# A minibinder against a Bacteroidota four helix bundle protein

A lone tryptophan marks one end of the binding site on this target, a four helix bundle protein from Bacteroidota. From there, a largely helical surface runs past methionine, isoleucine and arginine to a phenylalanine. All structures here are models, and every verdict on binding is computed from them rather than measured.

Target sequence: MDHKELDVWKQAMKLTSMAYNLADQLPREENFILKSQFLRSAISIPSNISEGAGRDSDKELLRFLAISLGSLAELETQYLIAVEQNYFKNSITFEEQIMNTRKLIFGFRNYIKRKNITSD

Starting binder: MSLARARRIMKLGLRVQDRAREERDAERLLRALGRFIKANMSGDKERIERAYDALRDLTREVARKN

In silico complex, binder last:
């Protein structure tokens, strides 16, 4: 579980770093609430992956991976709103990193689910 | 630094940030969280340690006000 969970965590950390770079484009004082929500959603993704990875139970790991996916959906929604409001320019690289991170979390979750189904 | 330690400090920092009474303290915590994340991306062990200590100390400082 070590190298797969580390890869997912690293991609989530990369996504979070990119979110900070995007947040620098937000208007300063007038948008602190949006900036805070955006960055909180981003940070929650790697935070919940690492918490799940620290558990001794695959069921707990699956629970924290689900929480991470919820945070990712929240981050994506906040990104799309910011683009629509012209606070962000479209960022193909950020959108790709969202997709890559989602795929890795799904893949890791599905791997754990399949392992639990086949274990006697 | 282990994933467990990184998880604990990031989650605690984020929780305290959410509950901060003063906007300035909430902003300081978000900046400290960002520095810790970027330090981890750099792989520089000393930079990571300094960013961890700064985040931990600030989190404790702000938590006392809540």
């Amino acid at each position: 579980m070590d190298h797969k969970e580390l890869d997912v965590w690293k991609q989530a950390m990369k996504l979070t770093s990119m979110a900070y770079n995007l947040a620098d484009q937000l208007p300063r004082e007038e948008n602190f609430i949006l900036k805070s929500q955006f960055l909180r959603s981003a940070i929650s993704i790697p935070s919940n992956i690492s918490e799940g990875a620290g558990r001794d139970s695959d069921k707990e790991l699956l629970r924290f991976l689900a929480i991470s996916l919820g945070s990712l959906a929240e981050l994506e929604t906040q990104y799309l709103i910011a683009v629509e409001q012209n606070y962000f320019k479209n960022s193909i690289t950020f959108e790709e990193q969202i997709m890559n991170t989602r795929k890795l979390i799904f893949g890791f979750r599905n791997y754990i689910k399949r392992k639990n189904i086949t274990s006697d | 630094m282990s994933l467990a330690r990184a998880r604990r400090i990031m989650k605690l920092g984020l929780r305290v940030q959410d509950r901060a009474r003063e906007e300035r303290d909430a902003e300081r915590l978000l900046r400290a969280l960002g520095r810790f994340i970027k330090a981890n991306m750099s792989g520089d062990k000393e930079r990571i340690e300094r960013a961890y200590d700064a985040l931990r100390d600030l989190t404790r400082e702000v938590a006392r006000k809540n």

The binder meets the site with its first two helices. Each variant is built on and compared with the template, meaning the best design so far.

## The two ends of the site

Once E27->R is introduced in helix 2, the design becomes a weaker predicted binder. Both side chains rest against target F32, so the contacts do not explain the cost of reversing the charge.

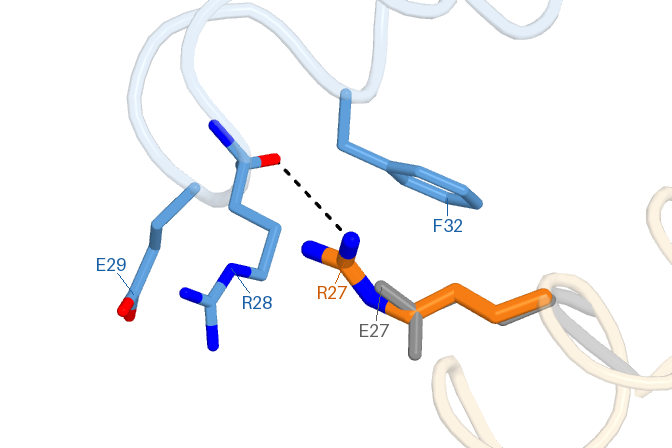
E27->R near target R28, E29 and F32, with the old side chain gray, the new one orange and target residues blue. Only one of the repeated predictions is pictured each time, with dashes for its possible hydrogen bonds; only those that persist from model to model count as bonds in the text.

Carrying L3->R/K11->R in helix 1, the binder is expected to be far weaker than the template. Originally, L3 lies against target W9 and S50, and K11 forms a salt bridge with target E51. The variant cannot be placed reliably, so its contacts are unknown, and neither arginine can be singled out.

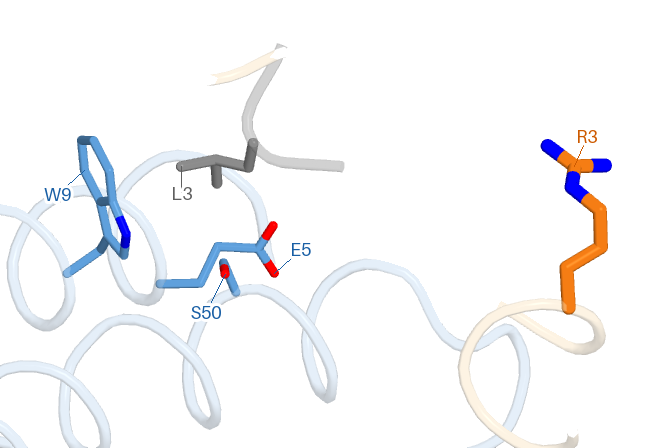
L3->R, laid onto the template's pose, near target E5, W9 and S50.

For L30->W in helix 2, the predicted call is greatly reduced binding. Leucine touches target F32 and S36, whereas tryptophan touches S36 and L39, keeping the backbone hydrogen bond to target Y20. Binder Q17 loses its hydrogen bond to target R40, and packing is lost at binder D18 and E27, suggesting that the bulky ring unsettles the wider interface.

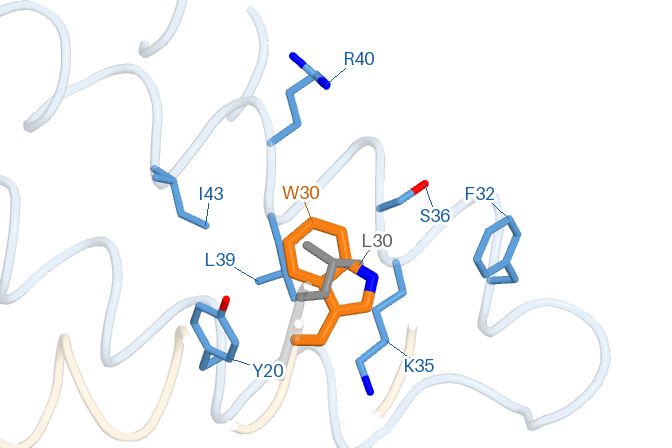
L30->W among target Y20, F32, S36, L39 and R40.

If we introduce L3->Y, the model shows tighter binding. Tyrosine keeps the contacts with target W9 and S50 and also reaches target M1, which may help. Elsewhere, binder D18 loses its packing against target R40, and binder R31 approaches the like-charged target R28. This variant becomes the template.

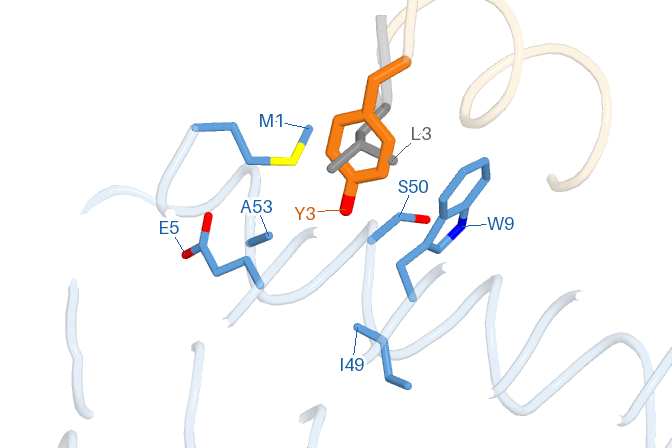
L3->Y beside target M1, W9 and S50.

With D18->G/E23->R, predicted binding improves relative to the template. Position 18 in helix 1 only grazes target R40 before and after. In helix 2, R23 keeps the contact with target F32 and adds a salt bridge to target E29 and a hydrogen bond to its backbone. Complementing that acidic loop residue is a plausible benefit, but the glycine may contribute too. Both substitutions are carried forward.

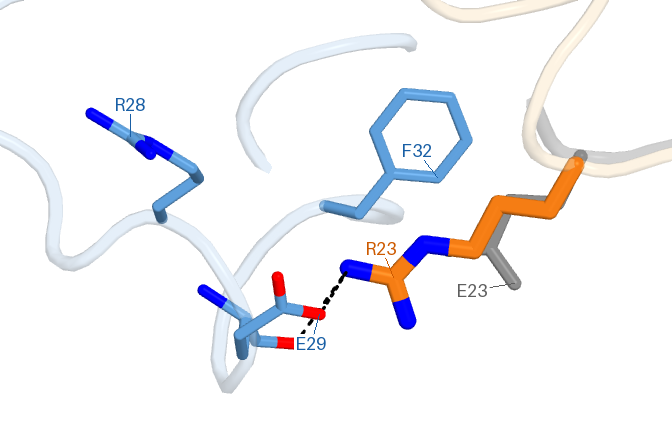
E23->R beside target R28, E29 and F32.

Once E27->I is introduced, modelled binding becomes far weaker. Isoleucine lies against target F32 just as glutamate does, leaving the loss unexplained. Since both a basic and a hydrophobic replacement fare worse, the acidic group may matter, and E27 stays.

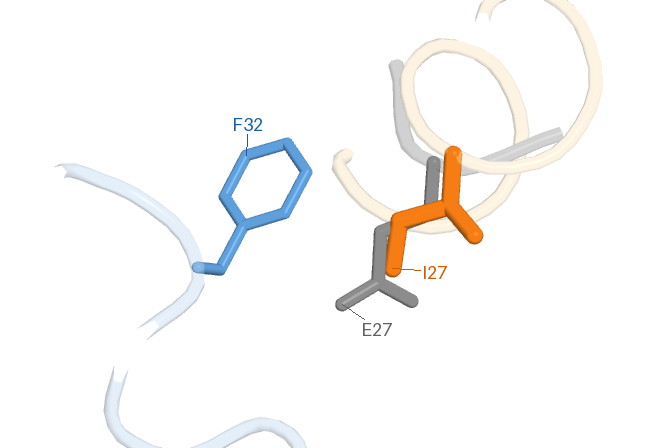
E27->I next to target F32.

Carrying K11->A, the binder is predicted to be little different from the template. Lysine's packing and salt bridge with target E51 disappear, and alanine merely brushes target S47. The lysine also sits near target R55, so attraction and repulsion may roughly cancel. The template keeps K11.

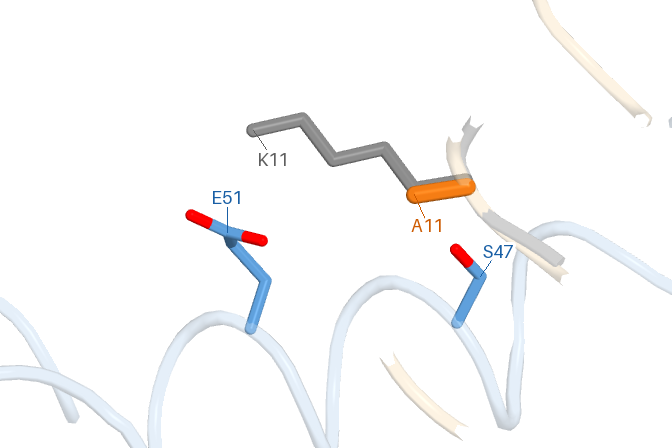
K11->A near target S47 and E51.

For Y3->H, the prediction is essentially no effect on binding. Histidine preserves the contacts with target M1, W9 and S50 but lacks the hydrogen bond that tyrosine makes to target E5 in this comparison. That bond appears dispensable, though Y3 stays.

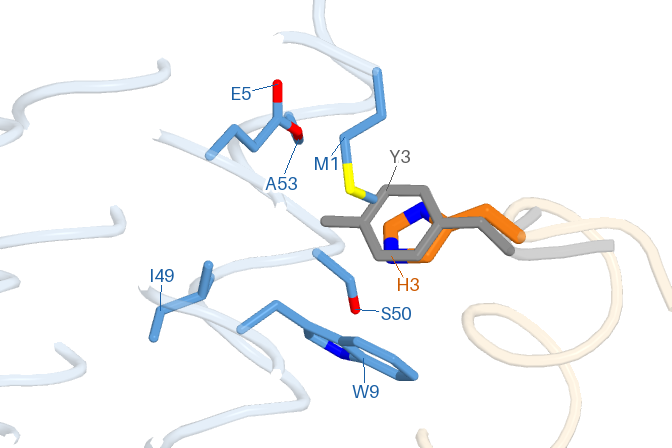
Y3->H beside target M1, E5, W9 and S50.

## The middle of the helical face

If we introduce L33->W in helix 2, we see much looser computed binding. Either residue contacts target I43, and the variant even adds packing from binder R7 to target G54 and from binder M10 to target W9 and S47. The large ring may shift how the helices sit, so extra contacts need not mean a better fit.

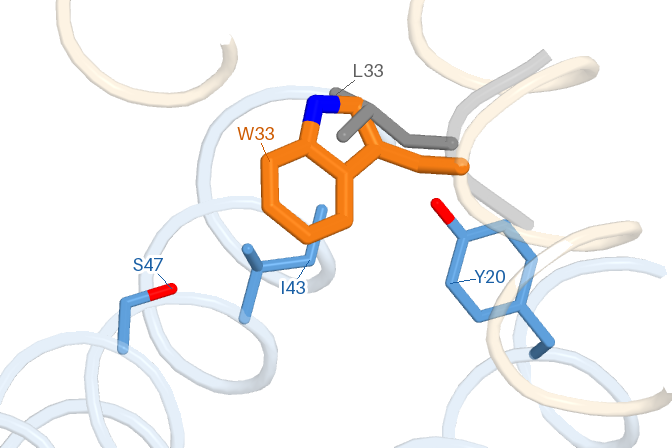
L33->W near target Y20, I43 and S47.

With Y3->I/L30->H, predicted binding deteriorates sharply. I3 keeps target M1 and W9 but loses S50 and E5. H30 adds hydrogen bonds to target Y20 and S36 and touches R40, while binder G34 loses its backbone bond to Y20 and binder Q17 its packing against R40. A polar ring may be a poor replacement for leucine here, although the two substitutions are not separated.

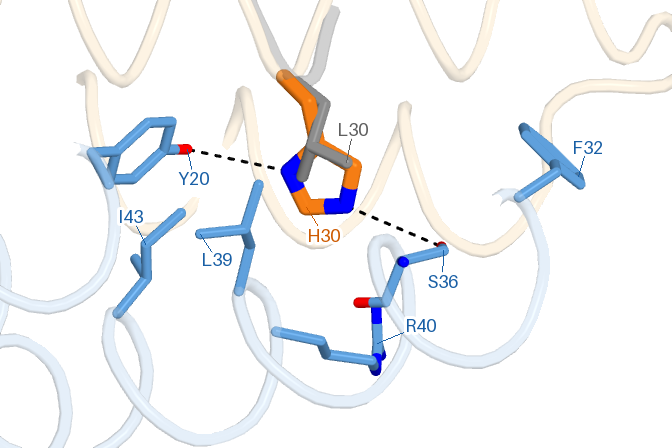
L30->H among target Y20, S36, L39 and R40.

Once L14->E/K38->M is introduced, the design becomes a far weaker binder in the model. In helix 1, L14 lies against target R40, I43 and S44, with a backbone hydrogen bond to R40; glutamate retains only I43 and bonds to target S47. In helix 2, M38 trades a hydrogen bond with target N21 for packing against Y20. Binder K11 also loses its salt bridge. Placing a carboxylate against isoleucine may be costly, but either substitution could be responsible.

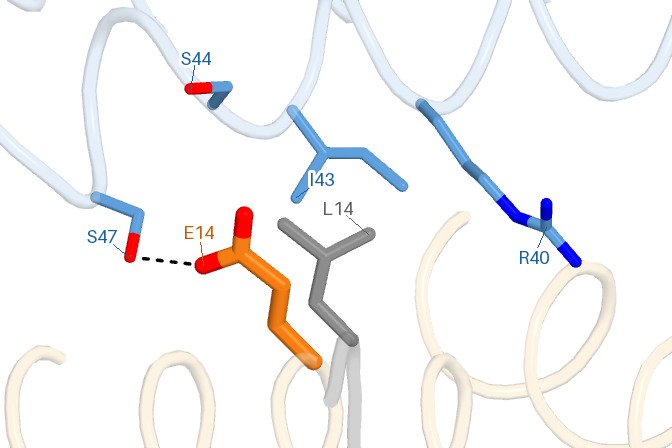
L14->E among target R40, I43, S44 and S47.

## The methionine patch and the rim

Carrying M10->L/R23->E, the binder is expected to match the template, which stays as it is. L10 in helix 1 keeps target M13 but loses P46. E23 still touches target F32 but gives up both interactions with target E29. Unless the leucine compensates, those interactions matter less than their chemistry suggests.

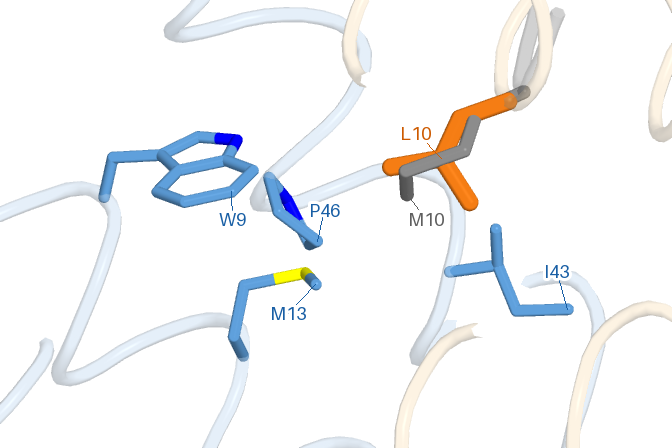
M10->L near target W9, M13, I43 and P46.

For R7->A/M41->V, the predicted call is enhanced binding. In helix 1, arginine's packing against target S50 dwindles to a glancing touch. In helix 2, valine holds target M13 and lets go of K14. Lost contacts do not explain a gain, though shorter side chains have less freedom to give up on binding. The pair enters the template, with neither credited alone.

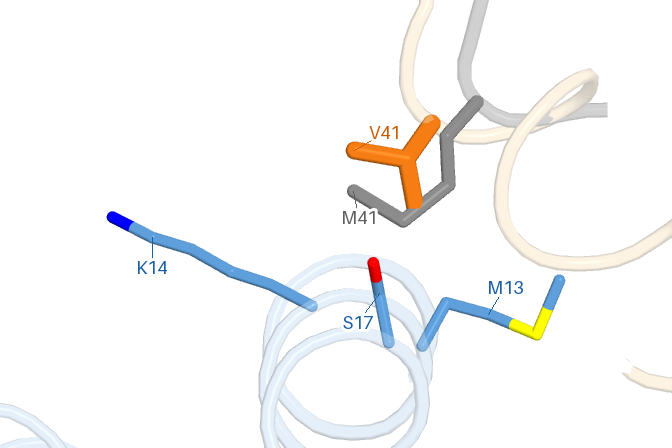
M41->V beside target M13, K14 and S17.

If we introduce R23->W/N40->I, computed binding holds steady. W23 loses the hydrogen bond to the backbone of target E29 and hardly meets F32, while I40 in helix 2 adds target W9 to its contact with M13. The effects may cancel or both be small, and neither substitution is kept.

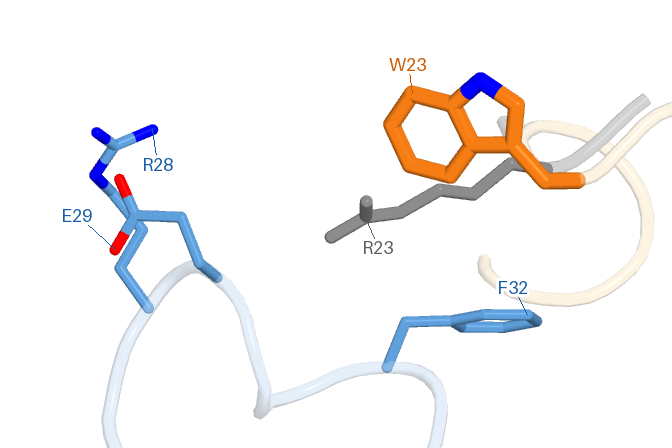
R23->W near target R28, E29 and F32.

## The central leucines

With L30->Q/L33->K, predicted binding falls far below the template's. Q30 hydrogen-bonds to target S36 and keeps Y20 and L39, but loses packing against F32 and S36. K33 brings a charged side chain to target I43. Binder M10 moves from target P46 to I43, and binder Q17 loses its bond to target R40. The likely lesson is that this patch prefers nonpolar partners, though each substitution's share is unknown.

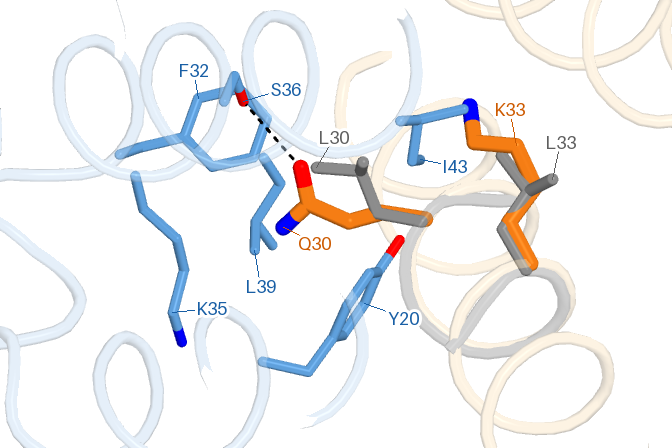
L30->Q/L33->K facing target Y20, F32, S36, L39 and I43.

Once Y3->F/L14->R is introduced, modelled binding is neither clearly tighter nor weaker, and the template stands. F3 reproduces tyrosine's current packing against target M1, W9, S50 and A53. R14 leaves target R40 but lies along I43, S44 and S47. Its long aliphatic stem may stand in for leucine better than glutamate's shorter one.

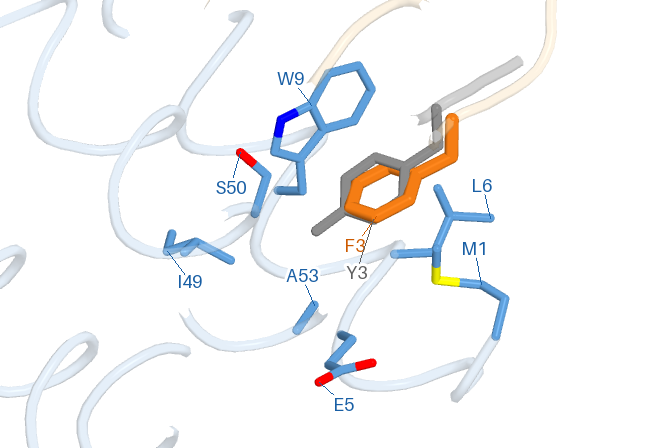
Y3->F beside target M1, W9, S50 and A53.

## Around the target's tryptophan

Carrying Y3->S, the binder is predicted to be about as strong as the template, which keeps Y3. Serine retains packing only against target W9 and makes a backbone hydrogen bond to target S50. New hydrogen bonds from the backbone of binder A4 to S50, and from binder K38 to target S17, may offset the missing ring.

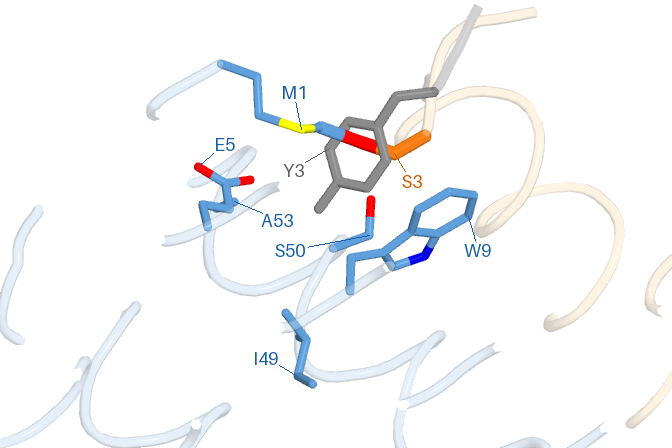
Y3->S near target M1, W9, S50 and A53.

For A6->R in helix 1, the prediction is no appreciable change in binding. Alanine sits against target W9, whereas arginine only skims it. Binder Y3 shifts from target S50 and A53 to target L6, and binder K38 gains hydrogen bonds to target S17. This end of the interface seems able to rearrange at little cost. A6 stays.

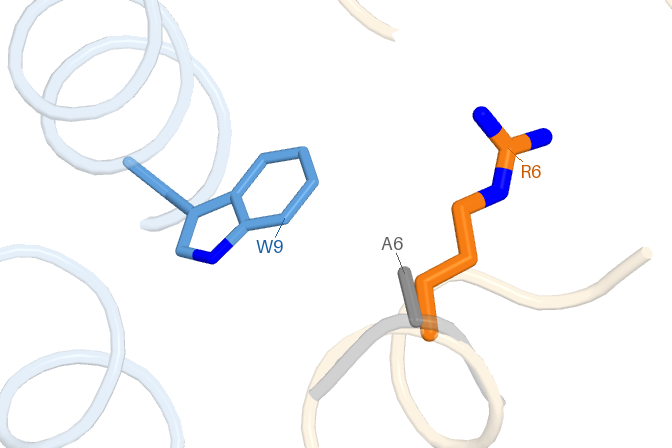
A6->R next to target W9.

With Y3->M/G13->A, computed binding persists about unchanged, and neither substitution is adopted. Methionine keeps target W9 and S50, exchanging M1 and A53 for E5, which again suggests that a ring is optional. Binder position 13 in helix 1 makes no consistent target contact with either residue.

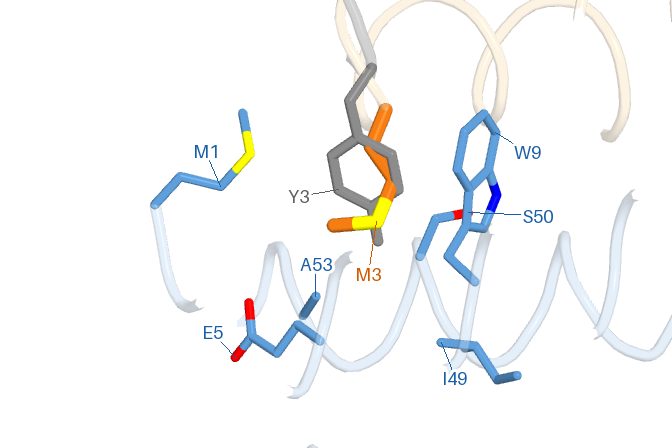
Y3->M beside target M1, E5, W9, S50 and A53.

## The interface as a whole

The best design carries L3->Y/R7->A/D18->G/E23->R/M41->V. It is predicted to bind far better than the start, with a confidently modelled interface.

Final binder: MSYARAARIMKLGLRVQGRARERRDAERLLRALGRFIKANVSGDKERIERAYDALRDLTREVARKN

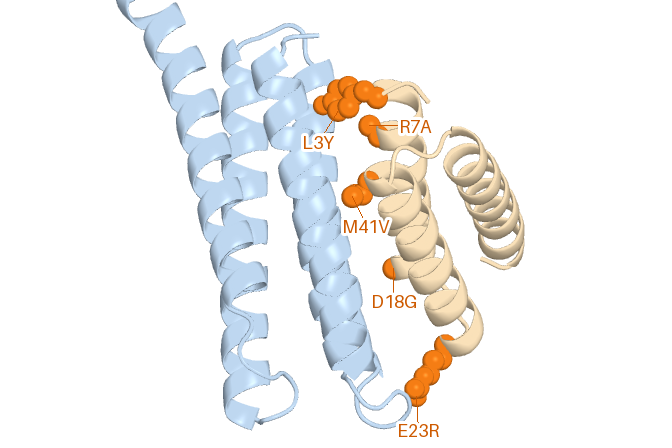
The final complex, with the target pale blue, the binder pale orange and side chains that differ from the start as orange spheres.

The predictions favor medium-sized aliphatic side chains at the center: binder L30 against target F32, S36 and L39, and binder L33 against target I43. They also favor glutamate at binder position 27, beside F32. Binder M10, I37, N40 and V41 surround target M13, while binder L14 and Q17 engage target R40 and binder K38 bonds to target N21, although none of these is tested alone.

The edges are more permissive. At binder position 3, facing target W9, tyrosine outranks leucine, but histidine and serine do about as well as tyrosine. A7 with V41, and G18 with R23, are favored as pairs, while the salt bridges to target E51 and E29 appear optional.

The predictions argue against tryptophan at binder position 30 or 33, and against arginine or isoleucine at 27. Paired substitutions add caution about polar residues at 30 and 33, glutamate at 14 with methionine at 38, and arginines at both 3 and 11.